Editing an antibody Fv against a DUF6520 family protein

The target was a DUF6520 family protein from Empedobacter, possibly a single domain of it. The surface in question is a stretch of strands bordered by loops, where acidic and polar side chains lie among a few hydrophobic ones. Such a surface offers a binder charges to pair with, backbone groups to hydrogen-bond to, and small greasy patches to cover.

Target sequence: MKTNFKQIILPAVIIMMGTGAAFATNQAKQNESKLAIVPGYIYNTELKSCEEVRMCSTEGNEICTLNDLPTGQQVFDLNNPGEFNTCSTILFKP

Starting heavy and light variable domains: VH: QVQLVESGGGLVQPGGSLRLSCAASGFEFRYRSMSWVRQAPGKGLEWVSAIESDGDNTYYADSVKGRFTISRDNSKNTLYLQMNSLRAEDTAVYYCARIVKLLRGRIPTLVWGQGTLVTVSS VL: QSALTQPASVSGSPGQSITISCTGTSSDIGGYDNVSWYQQHPGKAPKLMIYGVSRRPSGVSNRFSGSKSGNTASLTISGLQAGDEADYYCSSYVYSEKKFVFGTGTKVEIK

Folding the sequences together gives this model.
């Protein structure tokens, strides 16, 4: 019975989260991980996709840049979880 | 404009040692995981080793574990492979590769250097 | 770690389409969308042709397409040209071991 439920969420959620236990764990981790340090991205023109390049913070006073300087190439979060070719959501220096 | 240039290959006797270098440019080396992949003459590709950006987390194929050591110097934008206790079967072209992480790290893929030949022979 | 299984060779005539298979397990190809394909001409480094099962980098012709079903990934080359003669390798990533795995390689021949 529960195996069919796992198939329903198979594409991204199961791969990213695993089983139904992973679903419960994901909700428990919501307050710890999603408010702090996350992967940051720049658009890779060769691959036509946002490439993870460093870790950034979801909070802060200074923008996340590739070289830690305010004049450096800005590093962003993905705009949408399922869309990997647009990354312009602002992130901050960790 | 990304470039990976391997050096340090050559002829070495069985049981000997050799250190390979990979000079990186055109990207922020200090934030990127790196890998070594090899190809014996006339054979397929074999993954050898990987190292995370901080240099602390390293991974090895079973065939080289205990004999090879991957390392990096982020201040010099250089990846290294120390190869000890070399055997004839280690004869290969060794490629440096940059690991490109897409989809929040769920699609790691490789972008390759030019390769350097290591020959282990009496 | 066992290599992913590919046919040793595949051949076709100019202008035809061919498909190269790459079979692994639920721990690699079957479990995740992390398949890449590399083209290698003699004496040259591998070149990335497909990543993420089906995505093409800039400069890679749309004659190259990728897909997967279950534990088998496929690379299809349509409109075969002489420049397509090369060795082709699939790869995947084994997350539990943080290791890459390569296919056994396929030589594409144009008759």
């Amino acid at each position: 019975m529960k195996t069919n439920f796992k198939q329903i969420i198979l594409p991204a959620v199961i791969i990213m989260m695993g089983t139904g236990a992973a679903f419960a764990t994901n909700q428990a981790k919501q307050n710890e991980s999603k408010l702090a340090i996350v992967p940051g991205y720049i658009y890779n023109t060769e691959l036509k996709s946002c490439e993870e390049v460093r870790m950034c913070s979801t909070e802060g006073n200074e923008i996340c840049t590739l070289n830690d300087l305010p004049t450096g190439q800005q590093v962003f979060d993905l705009n949408n979880p399922g869309e990997f070719n647009t990354c312009s959501t602002i992130l901050f220096k960790p | 404009q990304v470039q990976l240039v391997e050096s340090g290959g050559g002829l070495v006797q069985p049981g000997g040692s050799l250190r390979l270098s990979c000079a990186a440019s055109g990207f922020e080396f200090r934030y990127r995981s790196m890998s070594w992949v090899r190809q014996a003459p006339g054979k397929g590709l074999e993954w050898v080793s990987a190292i995370e950006s901080d240099g602390d987390n390293t991974y090895y194929a079973d065939s080289v574990k205990g004999r090879f050591t991957i390392s990096r110097d982020n201040s010099k934008n250089t990846l290294y492979l120390q190869m000890n206790s070399l055997r004839a079967e280690d004869t290969a072209v060794y490629y440096c590769a940059r690991i490109v992480k897409l989809l929040r790290g769920r699609i790691p893929t490789l972008v390759w250097g030019q390769g350097t030949l290591v020959t282990v022979s009496s | 770690q066992s290599a992913l299984t590919q046919p040793a060779s595949v051949s076709g005539s100019p202008g035809q389409s061919i498909t190269i298979s790459c079979t692994g397990t639920s721990s690699d190809i079957g479990g995740y969308d992390n398949v890449s394909w590399y083209q290698q001409h003699p004496g040259k480094a591998p070149k990335l042709m497909i990543y993420g099962v089906s995505r093409r980098p800039s400069g890679v012709s749309n004659r190259f397409s990728g897909s997967k079903s279950g534990n088998t990934a496929s690379l299809t080359i349509s409109g075969l040209q002489a420049g397509d003669e090369a060795d082709y390798y699939c790869s995947s990533y084994v997350y539990s071991e943080k290791k890459f795995v390569f296919g056994t390689g396929t030589k594409v021949e144009i008759k």

All structures and changes in binding described here were computed by a predictive model, and none was measured in the lab. Binder residues carry the prefix H: or L: for the heavy or light chain, numbered sequentially along each chain, and residues without a prefix belong to the target. Each mutant was built on, and compared with, the best design so far, called the template. The first template was the starting antibody, which the model could not place on the target with confidence.

H:R30E, in CDR-H1, was predicted to be deleterious. It reversed a charge, replacing a long basic side chain with an acidic one. Neither version had a reliable pose, so no contact could account for the result, and the edit was dropped.

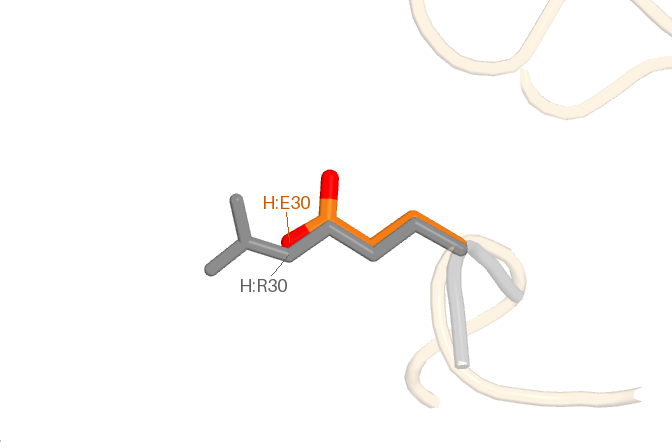
H:R30E, with the old binder laid onto the new pose and no target residue near enough to draw; close-ups show old side chains in gray, new ones in orange and target residues in blue. Only one of the repeated predictions is pictured each time, with dashes for its possible hydrogen bonds; the discussion ignores those that don't recur across predictions.

The double mutant H:S33D/L:R55K came out behind in the prediction. It added an acid to CDR-H1 and exchanged one basic residue for another in CDR-L2. The binding mode remained undefined, and the loss could not be assigned to either edit. The starting antibody stayed as the template.

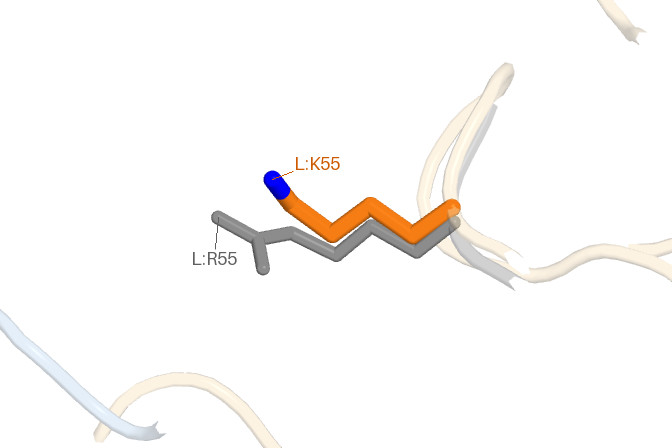
L:R55K, with the old binder laid onto the new pose and no target residue within drawing range.

L:Y51L/L:R55K was predicted to be advantageous. A confident pose now appeared, in which L:K55 lay against target K48 and hydrogen-bonded to its backbone and to N85. L:L51, a framework residue next to CDR-L2, only grazed L47 and S49. Replacing tyrosine with the smaller leucine may have let the light chain approach closely enough for the lysine to reach its partners, although neither edit was tested alone. Both were carried into the new template.

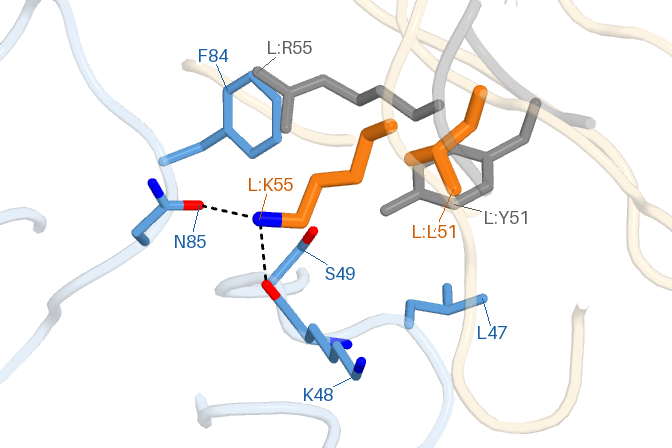
L:Y51L and L:R55K beside target L47, K48, S49, F84 and N85.

H:S53D/L:Y32G was predicted to be severely damaging. Neither H:S53 in CDR-H2 nor L:Y32 in CDR-L1 had made a lasting contact with the target, yet the mutant lost its defined pose. The contacts did not explain this. An extra negative charge or the loss of an aromatic ring that supported the loops could have been responsible.

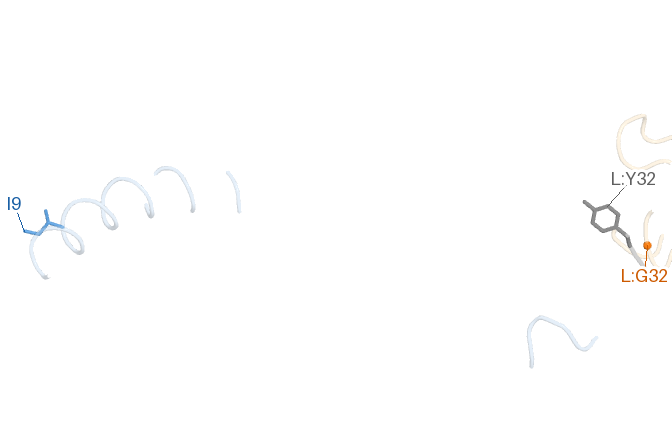
L:Y32G near target I9.

With H:G105A/H:I107V, the antibody was predicted to bind far more weakly. In the template's CDR-H3, H:G105 had brushed target L10 and E52, while H:I107 had rested on F84. The mutant could not be placed reliably. Alanine restricts backbone shapes that glycine allows, and valine offers one carbon less to the aromatic ring, so either small change might have unsettled the loop.

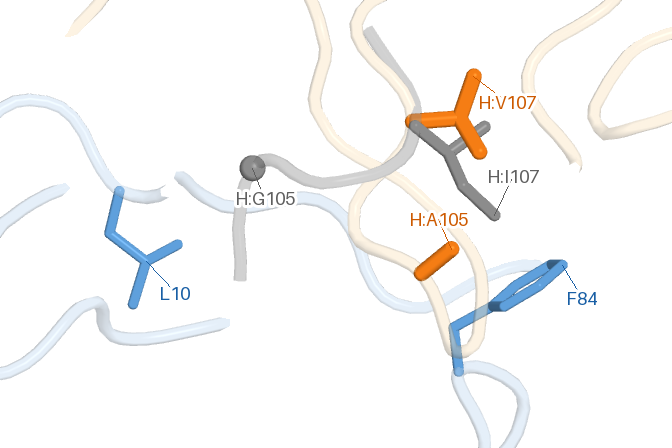
H:G105A and H:I107V laid onto the template's pose, with target L10 and F84.

H:R98N/L:K55Q was inferior by the score. H:R98, at the base of CDR-H3, had formed a salt bridge with target E51, and L:K55 had held K48 and N85. Both replacements could still donate hydrogen bonds, but they carried no charge, and asparagine was much shorter than arginine. No dependable pose remained, suggesting that at least one of these basic residues mattered.

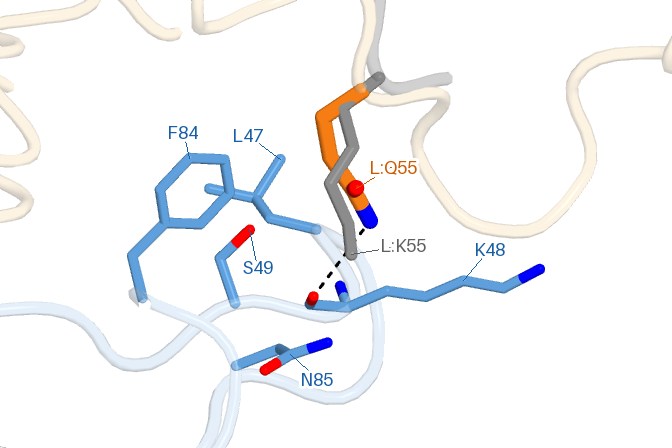
L:K55Q beside target L47, K48, S49, F84 and N85.

The single CDR-H3 edit H:L103Y came out far behind in the prediction. The leucine had nestled against the target loop formed by G82, E83 and F84, whereas the tyrosine mutant had no settled position. A branched aliphatic side chain apparently suited that loop better than a long, flat ring with a polar tip.

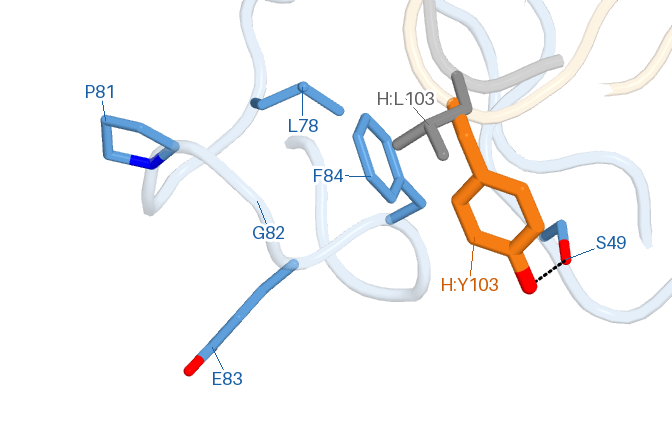
H:L103Y among target S49, L78, P81, G82, E83 and F84.

H:R30H/L:Y95S was predicted to be beneficial. H:R30 had made a salt bridge with target D68, and L:Y95 in CDR-L3 had leaned on I9. Neither replacement kept a steady contact, and the antibody shifted on the target. Giving up these interactions may have freed it to settle in a better position, but the contacts did not establish this or show which edit counted. The mutant became the template.

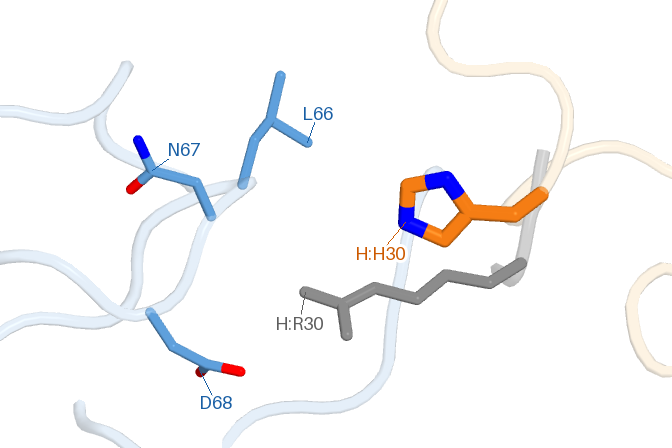
H:R30H near target L66, N67 and D68.

H:L103F was predicted to be strongly deleterious. In the shifted pose, the leucine had still packed against target G82 and E83, and with phenylalanine the model no longer found a convincing complex. Since phenylalanine lacks tyrosine's hydroxyl, the ring's bulk or shape was the likelier problem in both mutants.

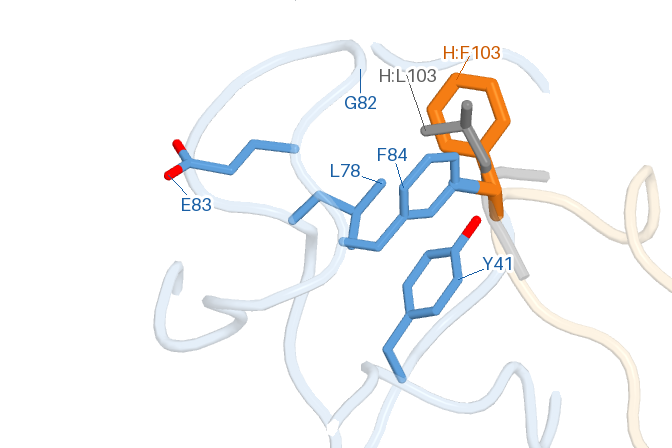
H:L103F among target Y41, L78, G82, E83 and F84.

For H:K101I/H:G105K, much weaker binding was predicted. Both original CDR-H3 residues had engaged target E52: H:K101 packed against it and shared a backbone-to-backbone hydrogen bond, and H:G105 bonded to it through its own backbone. The mutant had no trustworthy pose. Backbone bonds depend on loop shape, which a beta-branched isoleucine or the replacement of glycine could have altered. Supplying a lysine elsewhere in the loop did not compensate.

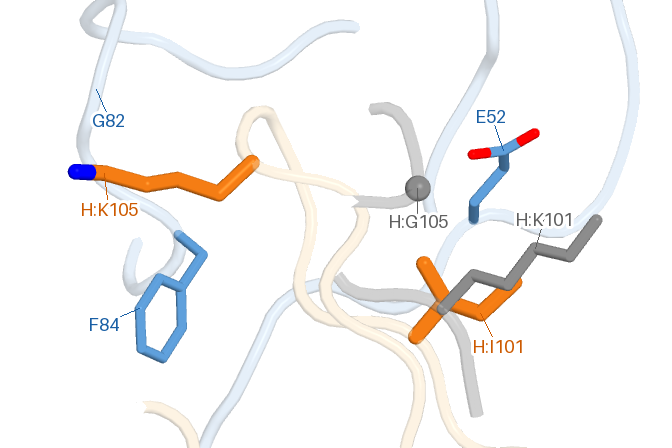
H:K101I and H:G105K laid onto the template's pose, with target E52, G82 and F84.

H:R32T/H:G105L was markedly inferior by the score. H:R32 in CDR-H1 had lain along target E51 and formed a salt bridge with it, which a short, neutral threonine could not reproduce. Leucine meanwhile replaced the glycine that bonded to E52, and the defined pose disappeared. All three substitutions of H:G105 had fared badly, but each came with another edit, so a need for glycine remained an inference.

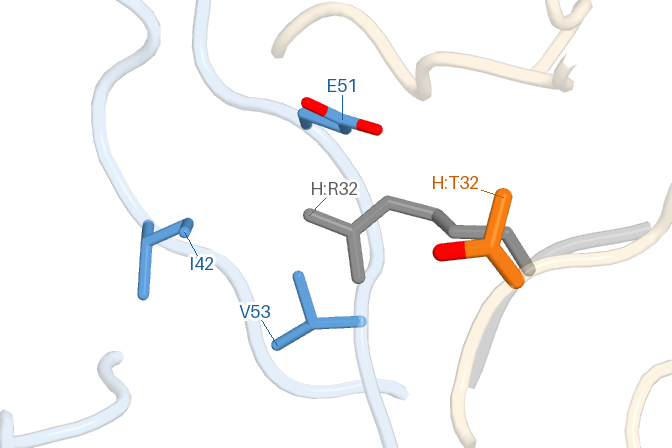
H:R32T laid onto the template's pose, with target I42, E51 and V53.

H:R98Q/H:L103F was predicted to be highly damaging. It removed the charge that H:R98 paired with target E51 and put a ring in place of the leucine against G82 and E83. The binding mode again became uncertain. Because H:L103F had caused a large loss on its own, this mutant revealed little about the glutamine.

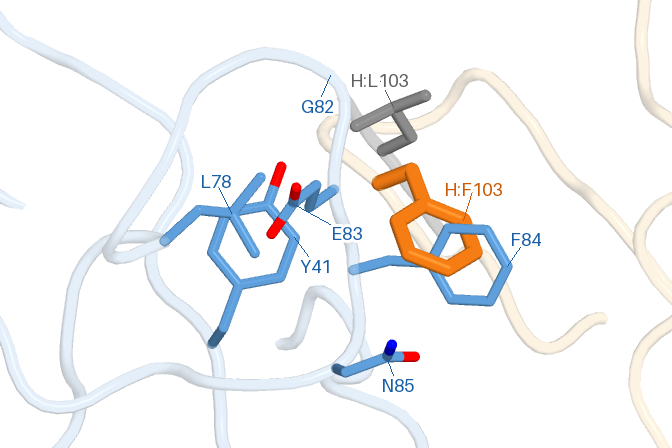
H:L103F laid onto the template's pose, with target Y41, L78, G82, E83, F84 and N85.

H:P108A came out far ahead in the prediction. Neither residue at this CDR-H3 position made a steady target contact, and the only change noted elsewhere was that H:L102 stopped packing on S49. The contacts therefore did not explain the gain. Proline constrains the backbone and lacks an amide hydrogen, so alanine may have let the loop take a more suitable shape. The edit was kept in the new template.

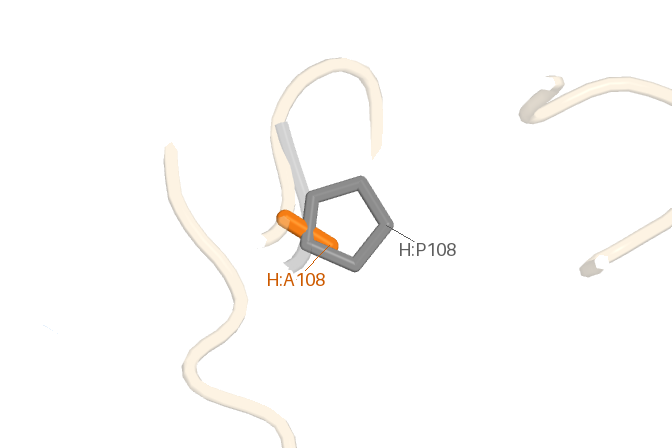
H:P108A, with no target residue close enough to be drawn.

L:G52W, in CDR-L2, was predicted to bind much more weakly. The glycine had made no lasting contact, and the tryptophan merely skimmed target S49, but CDR-H3 changed partners. H:L102 gained packing on Y41, and H:L103 moved from G82 and E83 to F84. H:R104 lost its backbone hydrogen bond to Y41 and packed on P39. The bulky ring probably displaced the heavy-chain loop, and the new contacts evidently did not make up for the old ones.

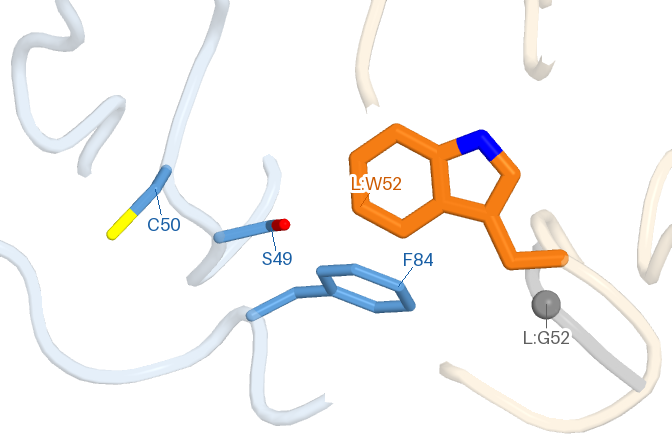
L:G52W beside target S49, C50 and F84.

L:L51I was predicted to be neutral. Leucine had lightly touched target L47 and S49, while isoleucine packed against L47. Both are hydrophobic and of the same size, and the position seemed to accept either branching pattern. With no clear gain, the template kept its leucine.

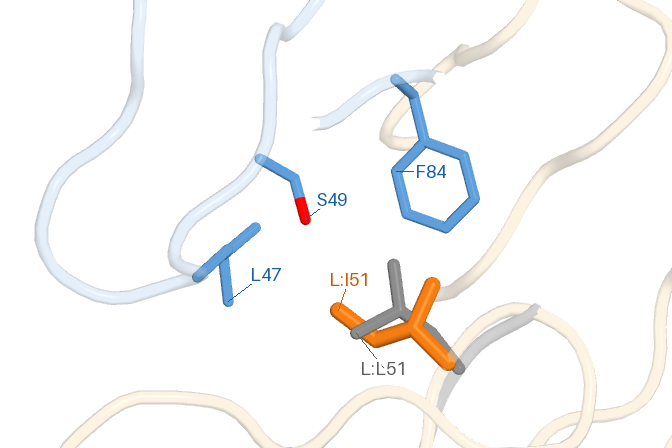
L:L51I, with the old binder laid onto the new pose, beside target L47, S49 and F84.

H:L102W proved far inferior by the score. The leucine in CDR-H3 had packed on target F84, and the tryptophan mutant could not be positioned with confidence. Although tryptophan can stack on phenylalanine, its double ring was probably too large for the space between F84 and the nearby strands. The edit was discarded.

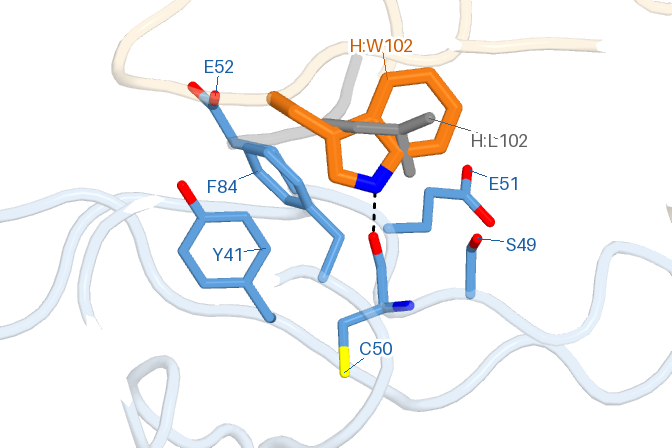
H:L102W among target Y41, S49, C50, E51, E52 and F84.

The best design overall was thus the template carrying H:R30H/H:P108A/L:Y51L/L:R55K/L:Y95S. It had a confidently modelled interface and was predicted to bind far more tightly than the starting antibody.

Final sequence: VH: QVQLVESGGGLVQPGGSLRLSCAASGFEFHYRSMSWVRQAPGKGLEWVSAIESDGDNTYYADSVKGRFTISRDNSKNTLYLQMNSLRAEDTAVYYCARIVKLLRGRIATLVWGQGTLVTVSS VL: QSALTQPASVSGSPGQSITISCTGTSSDIGGYDNVSWYQQHPGKAPKLMILGVSKRPSGVSNRFSGSKSGNTASLTISGLQAGDEADYYCSSYVSSEKKFVFGTGTKVEIK

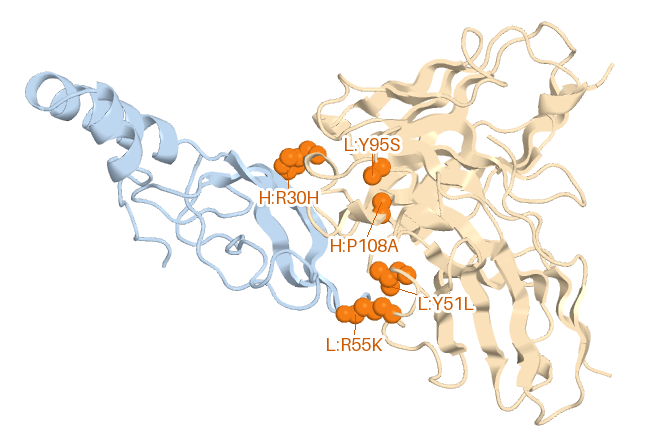
The whole final complex, with the target in pale blue, the binder in pale orange and the side chains that differ from the start as orange spheres.

Against this target, the predictions favored basic side chains facing its acids: H:R32 and H:R98 at E51, and H:R104 at D77. They also favored a CDR-H3 shaped to make backbone hydrogen bonds, from H:K101 to E52 and from H:R104 to Y41. Medium-sized aliphatic residues supplied much of the packing, with H:L102 and H:I107 on F84, H:L103 on G82 and E83, and H:V100 on L47 and E51. The aromatic H:Y31 covered V53, R54 and L66 and hydrogen-bonded to the latter two, though it was never varied. On the light chain, L:K55 bonded to K48 and N85 and packed on F84, L:P57 rested on L47, and L:S58 bonded to the backbone of T45 and E46.

Away from these main contacts, the predictions preferred alanine to proline at H:108 and accepted leucine or isoleucine at L:51. They argued most clearly against aromatic rings at H:103 and tryptophan at H:102 or L:52. More tentatively, since the evidence came from paired edits, they favored keeping H:G105, H:K101 and the arginines that met E51.